Side-chain swaps in a minibinder against an IrrE N-terminal-like domain-containing protein

The target was an IrrE N-terminal-like domain-containing protein from Candidatus Saccharibacteria.

Target sequence: MTSLIDRLRHDYPQFVFCPGQTAHWAPDGRTIYYDRDDLTTLHELGHALLGHDTYRQDAELLQIERQAWLKAQQIAPHYGLSISDEVIEQALDSYRDWLHARSICPKCGQTGWQSRVDLTYTCPNCGSHWTANSAKRTTLRRYLVNRSKDQ

Starting binder sequence: MKKKGLLKFLKEILKEVSSFNSEKKLEEAFFKFITAAYGIDGKSKKYRRSVDSVLQKFEDYPSPSSEEERIKALKSILSELLKLLIKYLNR

Computed backbone of the complex, before any changes:
Amino acid sequence: MTSLIDRLRHDYPQFVFCPGQTAHWAPDGRTIYYDRDDLTTLHELGHALLGHDTYRQDAELLQIERQAWLKAQQIAPHYGLSISDEVIEQALDSYRDWLHARSICPKCGQTGWQSRVDLTYTCPNCGSHWTANSAKRTTLRRYLVNRSKDQ
Amino acid sequence: MKKKGLLKFLKEILKEVSSFNSEKKLEEAFFKFITAAYGIDGKSKKYRRSVDSVLQKFEDYPSPSSEEERIKALKSILSELLKLLIKYLNR
């Protein structure tokens, strides 16, 4: 029985497929790192086919992840696999939780928004500005920014 | 001087959406408020899926051919987002 990876290498010779501890797409080397989960492997192929690279604003990450899952869902039947909408929603929930936590004002607890231009968060209730650490996998830290609050 | 909360800004922007004439500014506004949308309610799956539906419409809009059509589509999408946010903030 031909493995999924063998089939993917045949169908997508433009990409390098390497085993990894976690599945991810590495655009610099056009490399798909795969794990034992066929669905996450297809998800990373989705990133590769869509040419995903970097993002700037936090909401763009959710958009990128959503598109990669939708692409994988489109491809999966060719390989005898299926990706349900519920699998996609569960995978995206962690990114939604991440966005929610980052948007909460560290001073007053109300919802803020992020500028696409300078990437800082602003609370419209109290006027605070903050940035947040970049890594989804680390403890969330928010750093108040010294700015005028008279606007 | 402190500004009032998100609800006041959303209502003000909703009144002004029809006068926007820049695709870039409409996209900037959309991403600003989609970030806020995901911050409003961390637990409601129904709300989150409503926000996702608006994001999907934004992702699909680049298909139209003319700048005028893209601007009209973006105005509609941004208005839908603002109305969704106003609805949930008032519940």

All structures and binding effects described here were computed, not measured.

The first trial swapped Ala36 to Lys in helix 2 of the binder, where the alanine lay lightly against target Thr111, Gly112 and Trp113. The variant was predicted to be a far weaker binder than the starting design and was dropped. It could not be placed reliably on the target, plausibly because a long, charged side chain did not fit where a methyl group had been.

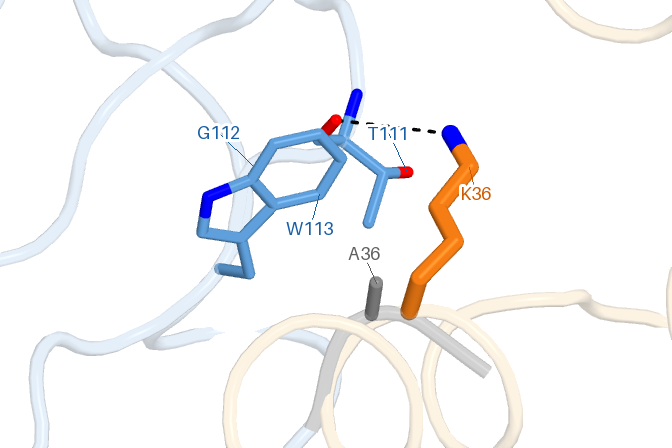
Ala36 to Lys near target Thr111, Gly112 and Trp113, with the old side chain gray, the new one orange and target residues blue. Throughout, dashed lines are the polar contacts of just the one model drawn; only those that persist from model to model count as bonds in the text.

The second trial swapped Gly39 to Ser and Ile40 to Asn in helix 2. The glycine backbone had hydrogen-bonded to target His100 and Thr111, and the isoleucine had rested on Thr111. The pair lowered predicted affinity and was not kept. The binding geometry became uncertain; crowding at the glycine site or loss of nonpolar contact could have been responsible.

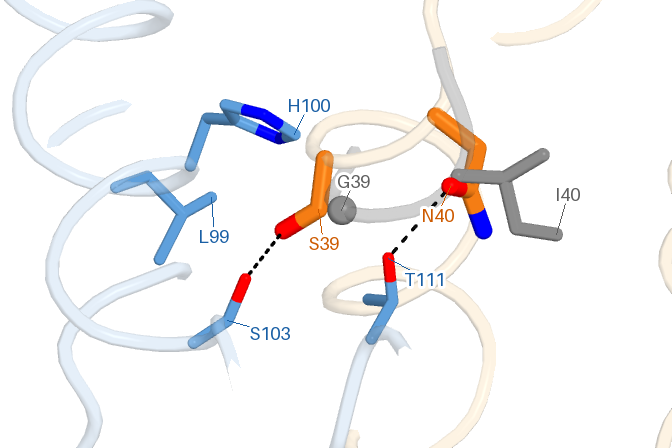
Gly39 to Ser and Ile40 to Asn, with target Leu99, His100, Ser103 and Thr111.

The third trial combined Phe31 to Tyr in helix 2 with Arg48 to Tyr in helix 3. The phenylalanine had contacted target Gln57, Glu60 and Arg116, while the arginine had formed salt bridges with target Asp93 and Asp97. The change was predicted to be roughly neutral, and the starting design stayed. Binder Tyr31 preserved the ring's contacts, whereas Tyr48 lost the salt bridges but still lay against target Arg96. A new hydrogen bond from binder Glu59 to target Gln63 may have offered some compensation.

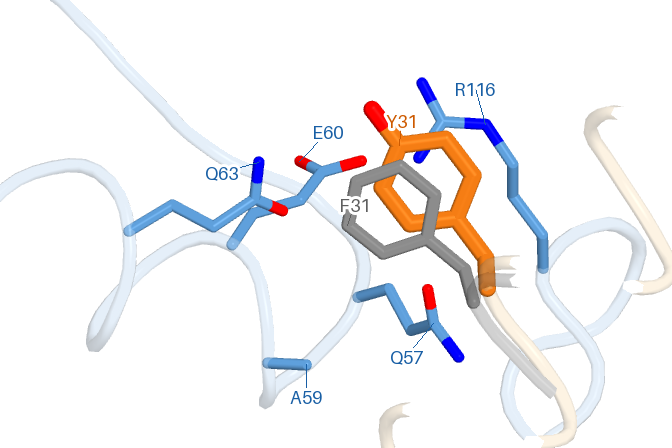
Phe31 to Tyr, with target Gln57, Glu60 and Arg116.

The fourth trial swapped Lys3 to Tyr in the binder's N-terminal loop, where the lysine had grazed target Asn125. This left an about equally good binder in the prediction and was not adopted. The tyrosine settled against target Thr111, and the backbone of binder Lys2 hydrogen-bonded to target Gln110, but these additions apparently counted for little.

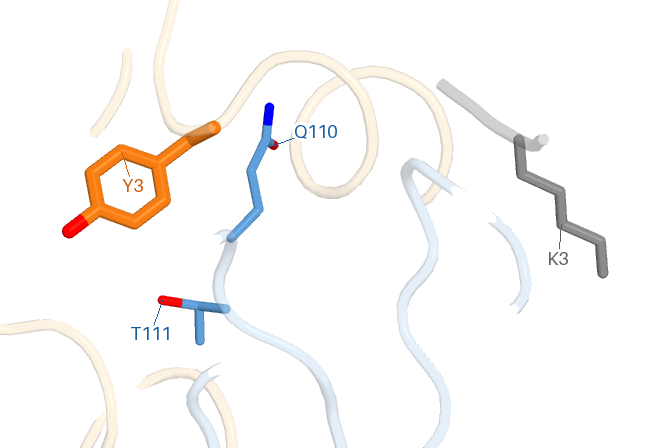
Lys3 to Tyr near target Gln110 and Thr111, with the old binder laid onto the new pose.

The fifth trial swapped Lys3 to Gly and Phe31 to Ile, removing the marginal lysine and the ring that met target Gln57, Glu60 and Arg116. The computed result was a far worse binder, which was discarded. No dependable complex emerged. A branched isoleucine may have been a poor substitute for a flat ring, although a more flexible loop could also have contributed.

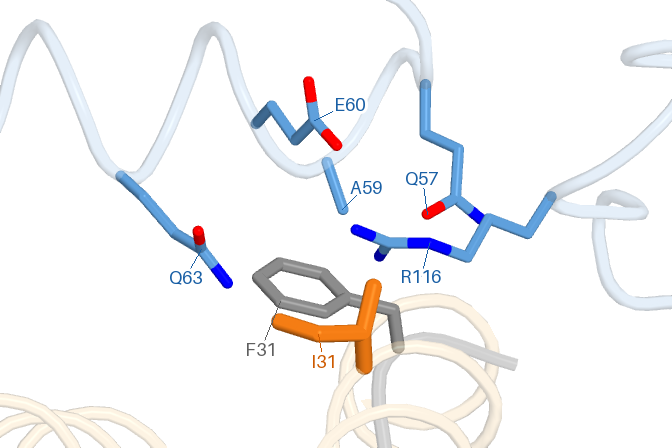
Phe31 to Ile, with target Gln57, Glu60 and Arg116.

The sixth trial paired Glu28 to Arg in helix 2 with Phe58 to Asp in helix 3. The glutamate had brushed target Arg116 and Val117, and the phenylalanine target Gln63. The variant was modelled as a weaker binder than the starting design and was set aside. Its placement was uncertain, but repulsion between the new arginine and target Arg116 was one possible cause.

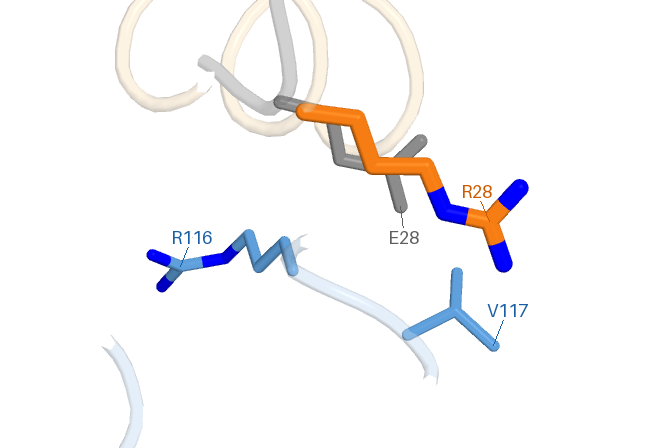
Glu28 to Arg, with target Arg116 and Val117.

The seventh trial swapped Met1 to Lys at the N terminus and Glu59 to Leu in helix 3. The methionine had no steady partner; the glutamate had touched target Gln63 and Gln67 and formed a salt bridge with target Arg66. The swaps raised predicted affinity, giving a new best design so far. Binder Leu59 rested on target Gln63, Lys1 skimmed target Gln110, and hydrogen bonds appeared from binder Lys3 to target Thr111 and from the binder's Tyr38 backbone to target His100. The salt bridge thus seemed dispensable, though neither swap could be credited alone.

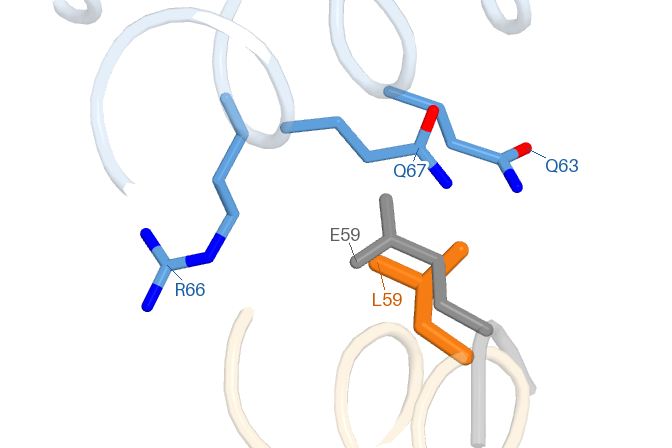
Glu59 to Leu, with target Gln63, Arg66 and Gln67.

The eighth trial swapped the new Leu59, which lay against target Gln63, to Gln. Predicted binding was about unchanged, so leucine stayed. The glutamine kept that contact and added a hydrogen bond to the Gln63 backbone, suggesting that the site accepted uncharged side chains whether polar or not.

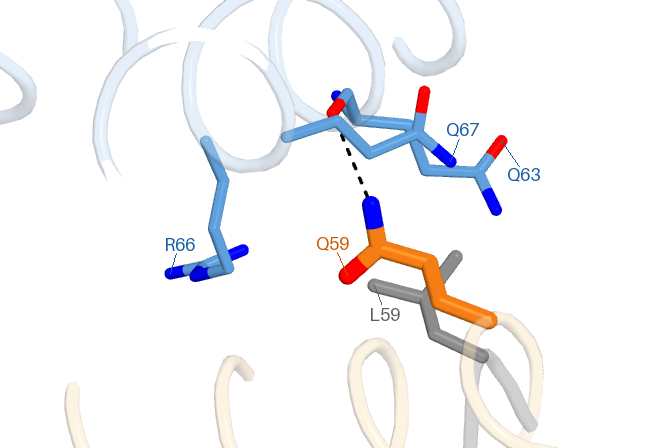
Leu59 to Gln, with target Gln63, Arg66 and Gln67.

The ninth trial swapped Lys45, a helix 3 residue without lasting target contact, to Arg. The binder was predicted to be stronger, and the swap was carried forward. The arginine formed salt bridges with target Glu86 and Asp93 and lay along Glu89. Its broad guanidinium group probably spanned this acidic patch better than lysine's amine, outweighing the nearby positive charge of target Arg96.

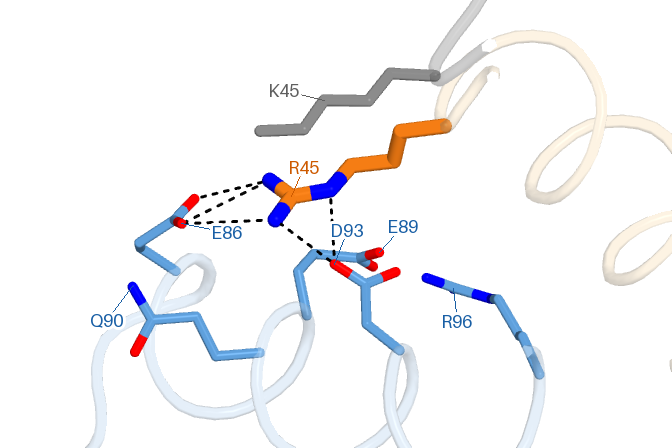
Lys45 to Arg, with target Glu86, Glu89, Asp93 and Arg96.

The tenth trial repeated Lys3 to Tyr, with the lysine now just reaching target Gln110. The prediction was a worse binder than the best design so far, and lysine was retained. The tyrosine again met target Thr111, but binder Tyr38 and Gly39 lost backbone hydrogen bonds to target His100 and Thr111, respectively. A ring that had been harmless earlier may have disturbed the seating of helix 2 in this background.

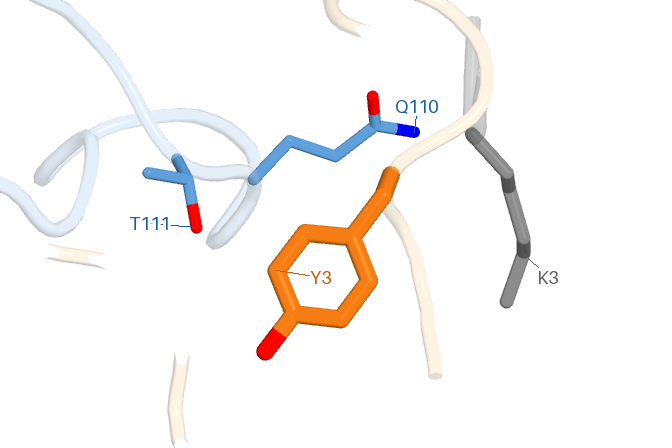
Lys3 to Tyr beside target Gln110 and Thr111, with the old binder superimposed on the new pose.

The eleventh trial swapped Leu6 to Phe in helix 1 and Tyr38 to Asp in helix 2. The leucine had nestled against target Thr111, Trp113 and Pro124, and the tyrosine against target Leu62 and Leu99. The variant was computed to be much the weaker binder and was rejected. No reliable arrangement was found. A carboxylate beside leucines was probably costly, and the larger phenylalanine may have added strain.

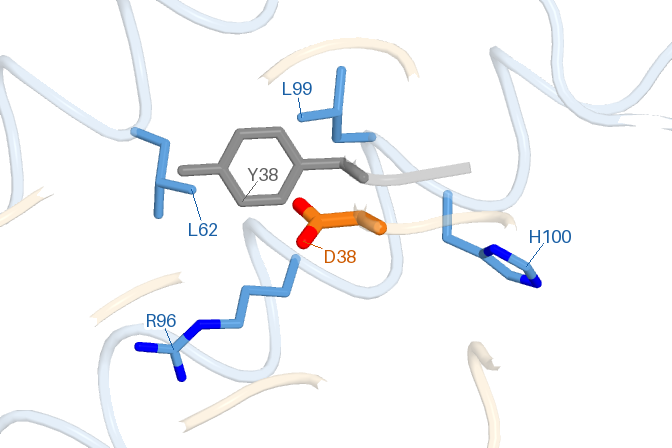
Tyr38 to Asp, with target Leu62, Arg96, Leu99 and His100.

The twelfth trial swapped Arg49 to Lys and Gln56 to Asp in helix 3. The arginine had formed a salt bridge with target Glu89, and the glutamine a hydrogen bond with target Arg66. The pair sharply reduced predicted affinity and was dropped. Binder Asp56 gained a salt bridge with target Arg66 and a hydrogen bond to Gln63, but binder Lys49 only touched target Glu89, and helix 2 lost backbone bonds to target His100 and Ser103. The new charge pair apparently could not repay these losses.

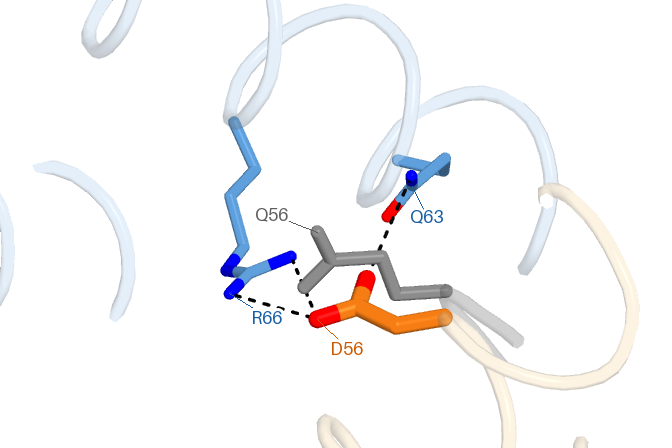
Gln56 to Asp, with target Gln63 and Arg66.

The thirteenth trial swapped Phe31 to Val and Tyr38 to Arg, replacing the rings that lay by target Gln57 and Leu99, respectively. The result was expected to bind far worse and was not kept. The binder shifted: Val31 moved onto target Trp113, Arg38 made only glancing contacts, and binder Leu6 and Phe9 left that tryptophan. The rings had probably helped hold helix 2 in register.

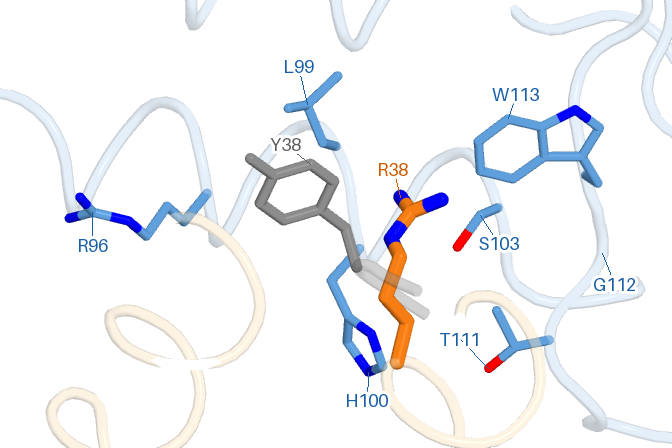
Tyr38 to Arg, with target Leu99, His100, Ser103, Thr111 and Trp113.

The fourteenth trial swapped Ile34 to Ser and Ala36 to Trp in helix 2. The isoleucine had lightly touched target Ala59, and the alanine target Thr111 through Trp113. The swaps left a far weaker binder in the model and were discarded. The new tryptophan contacted target Thr111 and Trp113, while binder Leu6 lost its hold on both. The bulky ring likely displaced helix 1, though the serine's share was unresolved.

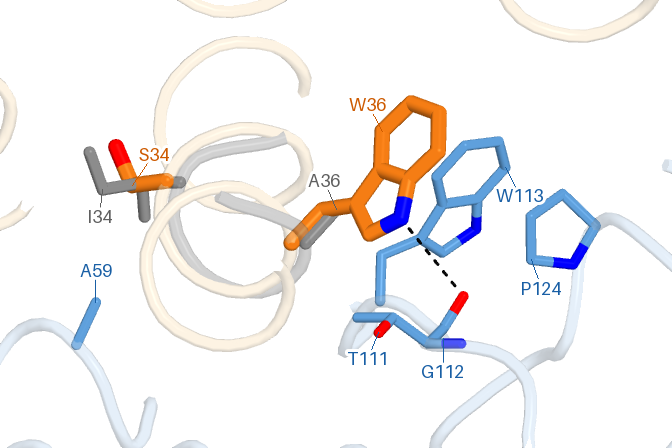
Ala36 to Trp and Ile34 to Ser, with target Ala59, Thr111, Gly112, Trp113 and Pro124.

The fifteenth trial swapped Lys3 to Asp in the loop and Lys4 to Glu in helix 1. The former had grazed target Gln110, and the latter had no steady partner. The prediction was a better binder, which became the best design so far. Binder Asp3 hydrogen-bonded to target Thr111, including its backbone, and through its own backbone to target Gln110, while binder Glu4 remained unengaged. A short hydrogen-bond acceptor plausibly suited this target loop, although the reduced positive charge from both swaps may also have mattered.

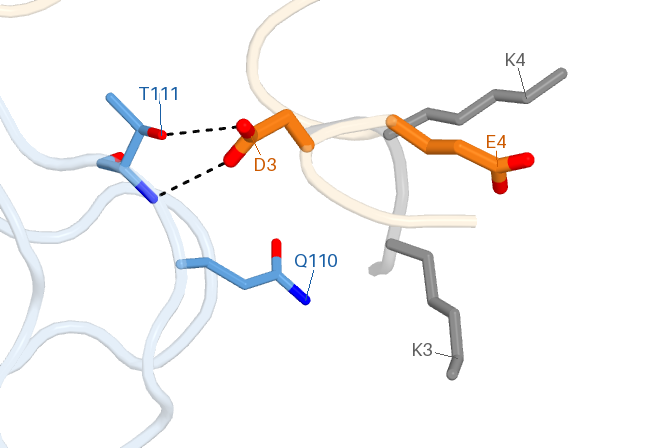
Lys3 to Asp and Lys4 to Glu near target Gln110 and Thr111, with the old binder laid onto the new pose.

The sixteenth trial swapped Lys32 to Tyr in helix 2 and Arg48 to Tyr. The lysine had lain on target Trp113, and the arginine had paired with target Asp93 and Asp97. The variant was predicted to be far weaker and was rejected. Binder Tyr32 spread across target Trp113, Gln114 and Ser115, the salt bridges vanished, and helix 2 lost backbone bonds to target His100 and Ser103. Since Tyr48 had been tolerated in the third trial, crowding by Tyr32 was a possible cause, but the backgrounds differed.

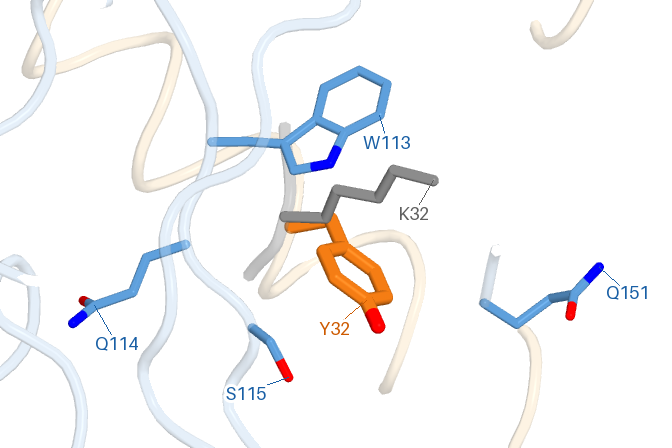
Lys32 to Tyr, with target Trp113, Gln114 and Ser115.

The seventeenth trial swapped Phe31, beside target Gln57, Glu60 and Arg116, to Tyr, and Ala36, beside target Thr111 through Trp113, to Gly. Predicted affinity fell steeply, and neither swap was kept. Both positions retained their contacts, which left the size of the drop unexplained, although binder Thr35 lost its backbone bond to target Ser103. Glycine may have loosened the helix, given that Tyr31 had earlier been part of a neutral pair.

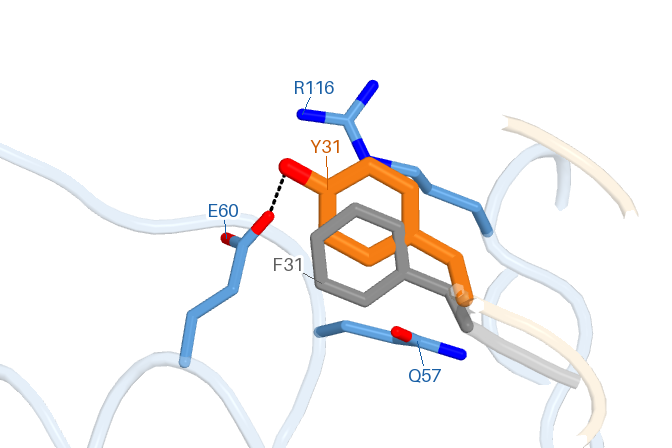
Phe31 to Tyr, with target Gln57, Glu60 and Arg116.

The eighteenth trial paired Phe9 to Ala in helix 1 with Phe31 to Tyr. The first ring had rested on target Trp113, and the second on target Gln57, Glu60 and Arg116. The variant was expected to bind worse and was dropped. Both new residues kept those partners, but binder Thr35, Tyr38 and Gly39 lost backbone hydrogen bonds. A smaller residue at position 9 may have given helix 2 less support, though a cost from the tyrosine could not be excluded.

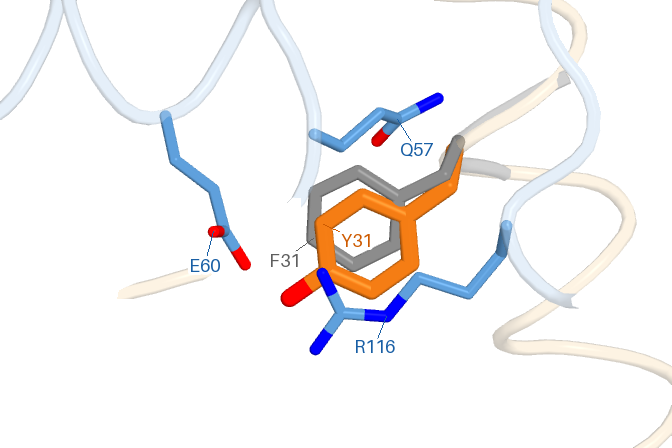
Phe31 to Tyr, shown against target Gln57, Glu60 and Arg116.

The best design overall came from the fifteenth trial and carried Met1 to Lys, Lys3 to Asp, Lys4 to Glu, Lys45 to Arg and Glu59 to Leu. It was predicted to bind far better than the starting design, with a confidently modelled interface.

Final binder sequence: KKDEGLLKFLKEILKEVSSFNSEKKLEEAFFKFITAAYGIDGKSRKYRRSVDSVLQKFLDYPSPSSEEERIKALKSILSELLKLLIKYLNR

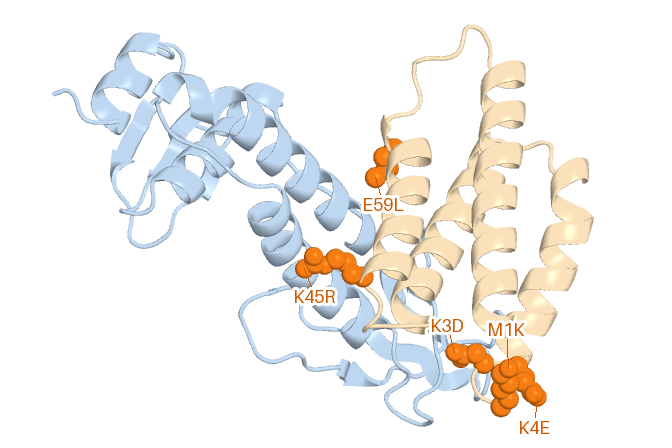
The final complex, with the target pale blue, the binder pale orange and the side chains that differ from the start as orange spheres.

The predictions favored a binder whose helix 2 lay close enough for the backbone of Thr35, Tyr38 and Gly39 to hydrogen-bond with target Ser103, His100 and Thr111. That fit went with alanine at binder position 36, glycine at 39, and aromatic rings at 31 and 38, facing target Gln57 and the Leu62 and Leu99 patch, respectively. Binder Leu6, Phe9, Lys32 and Phe33 gathered around target Trp113. The target's acidic helix, from Glu86 to Asp97, was best matched by arginines at binder positions 45, 48 and 49, with the clearest evidence at 45. At the edges, the predictions favored aspartate at position 3, tested alongside glutamate at 4, and accepted leucine or glutamine at 59. They disfavored variants with bulk or glycine at 36, branched aliphatic residues at 31, or charge at 38, although most of these were tested only in pairs. New local contacts generally did not improve predicted binding when helix 2 lost its backbone bond from Tyr38 to target His100.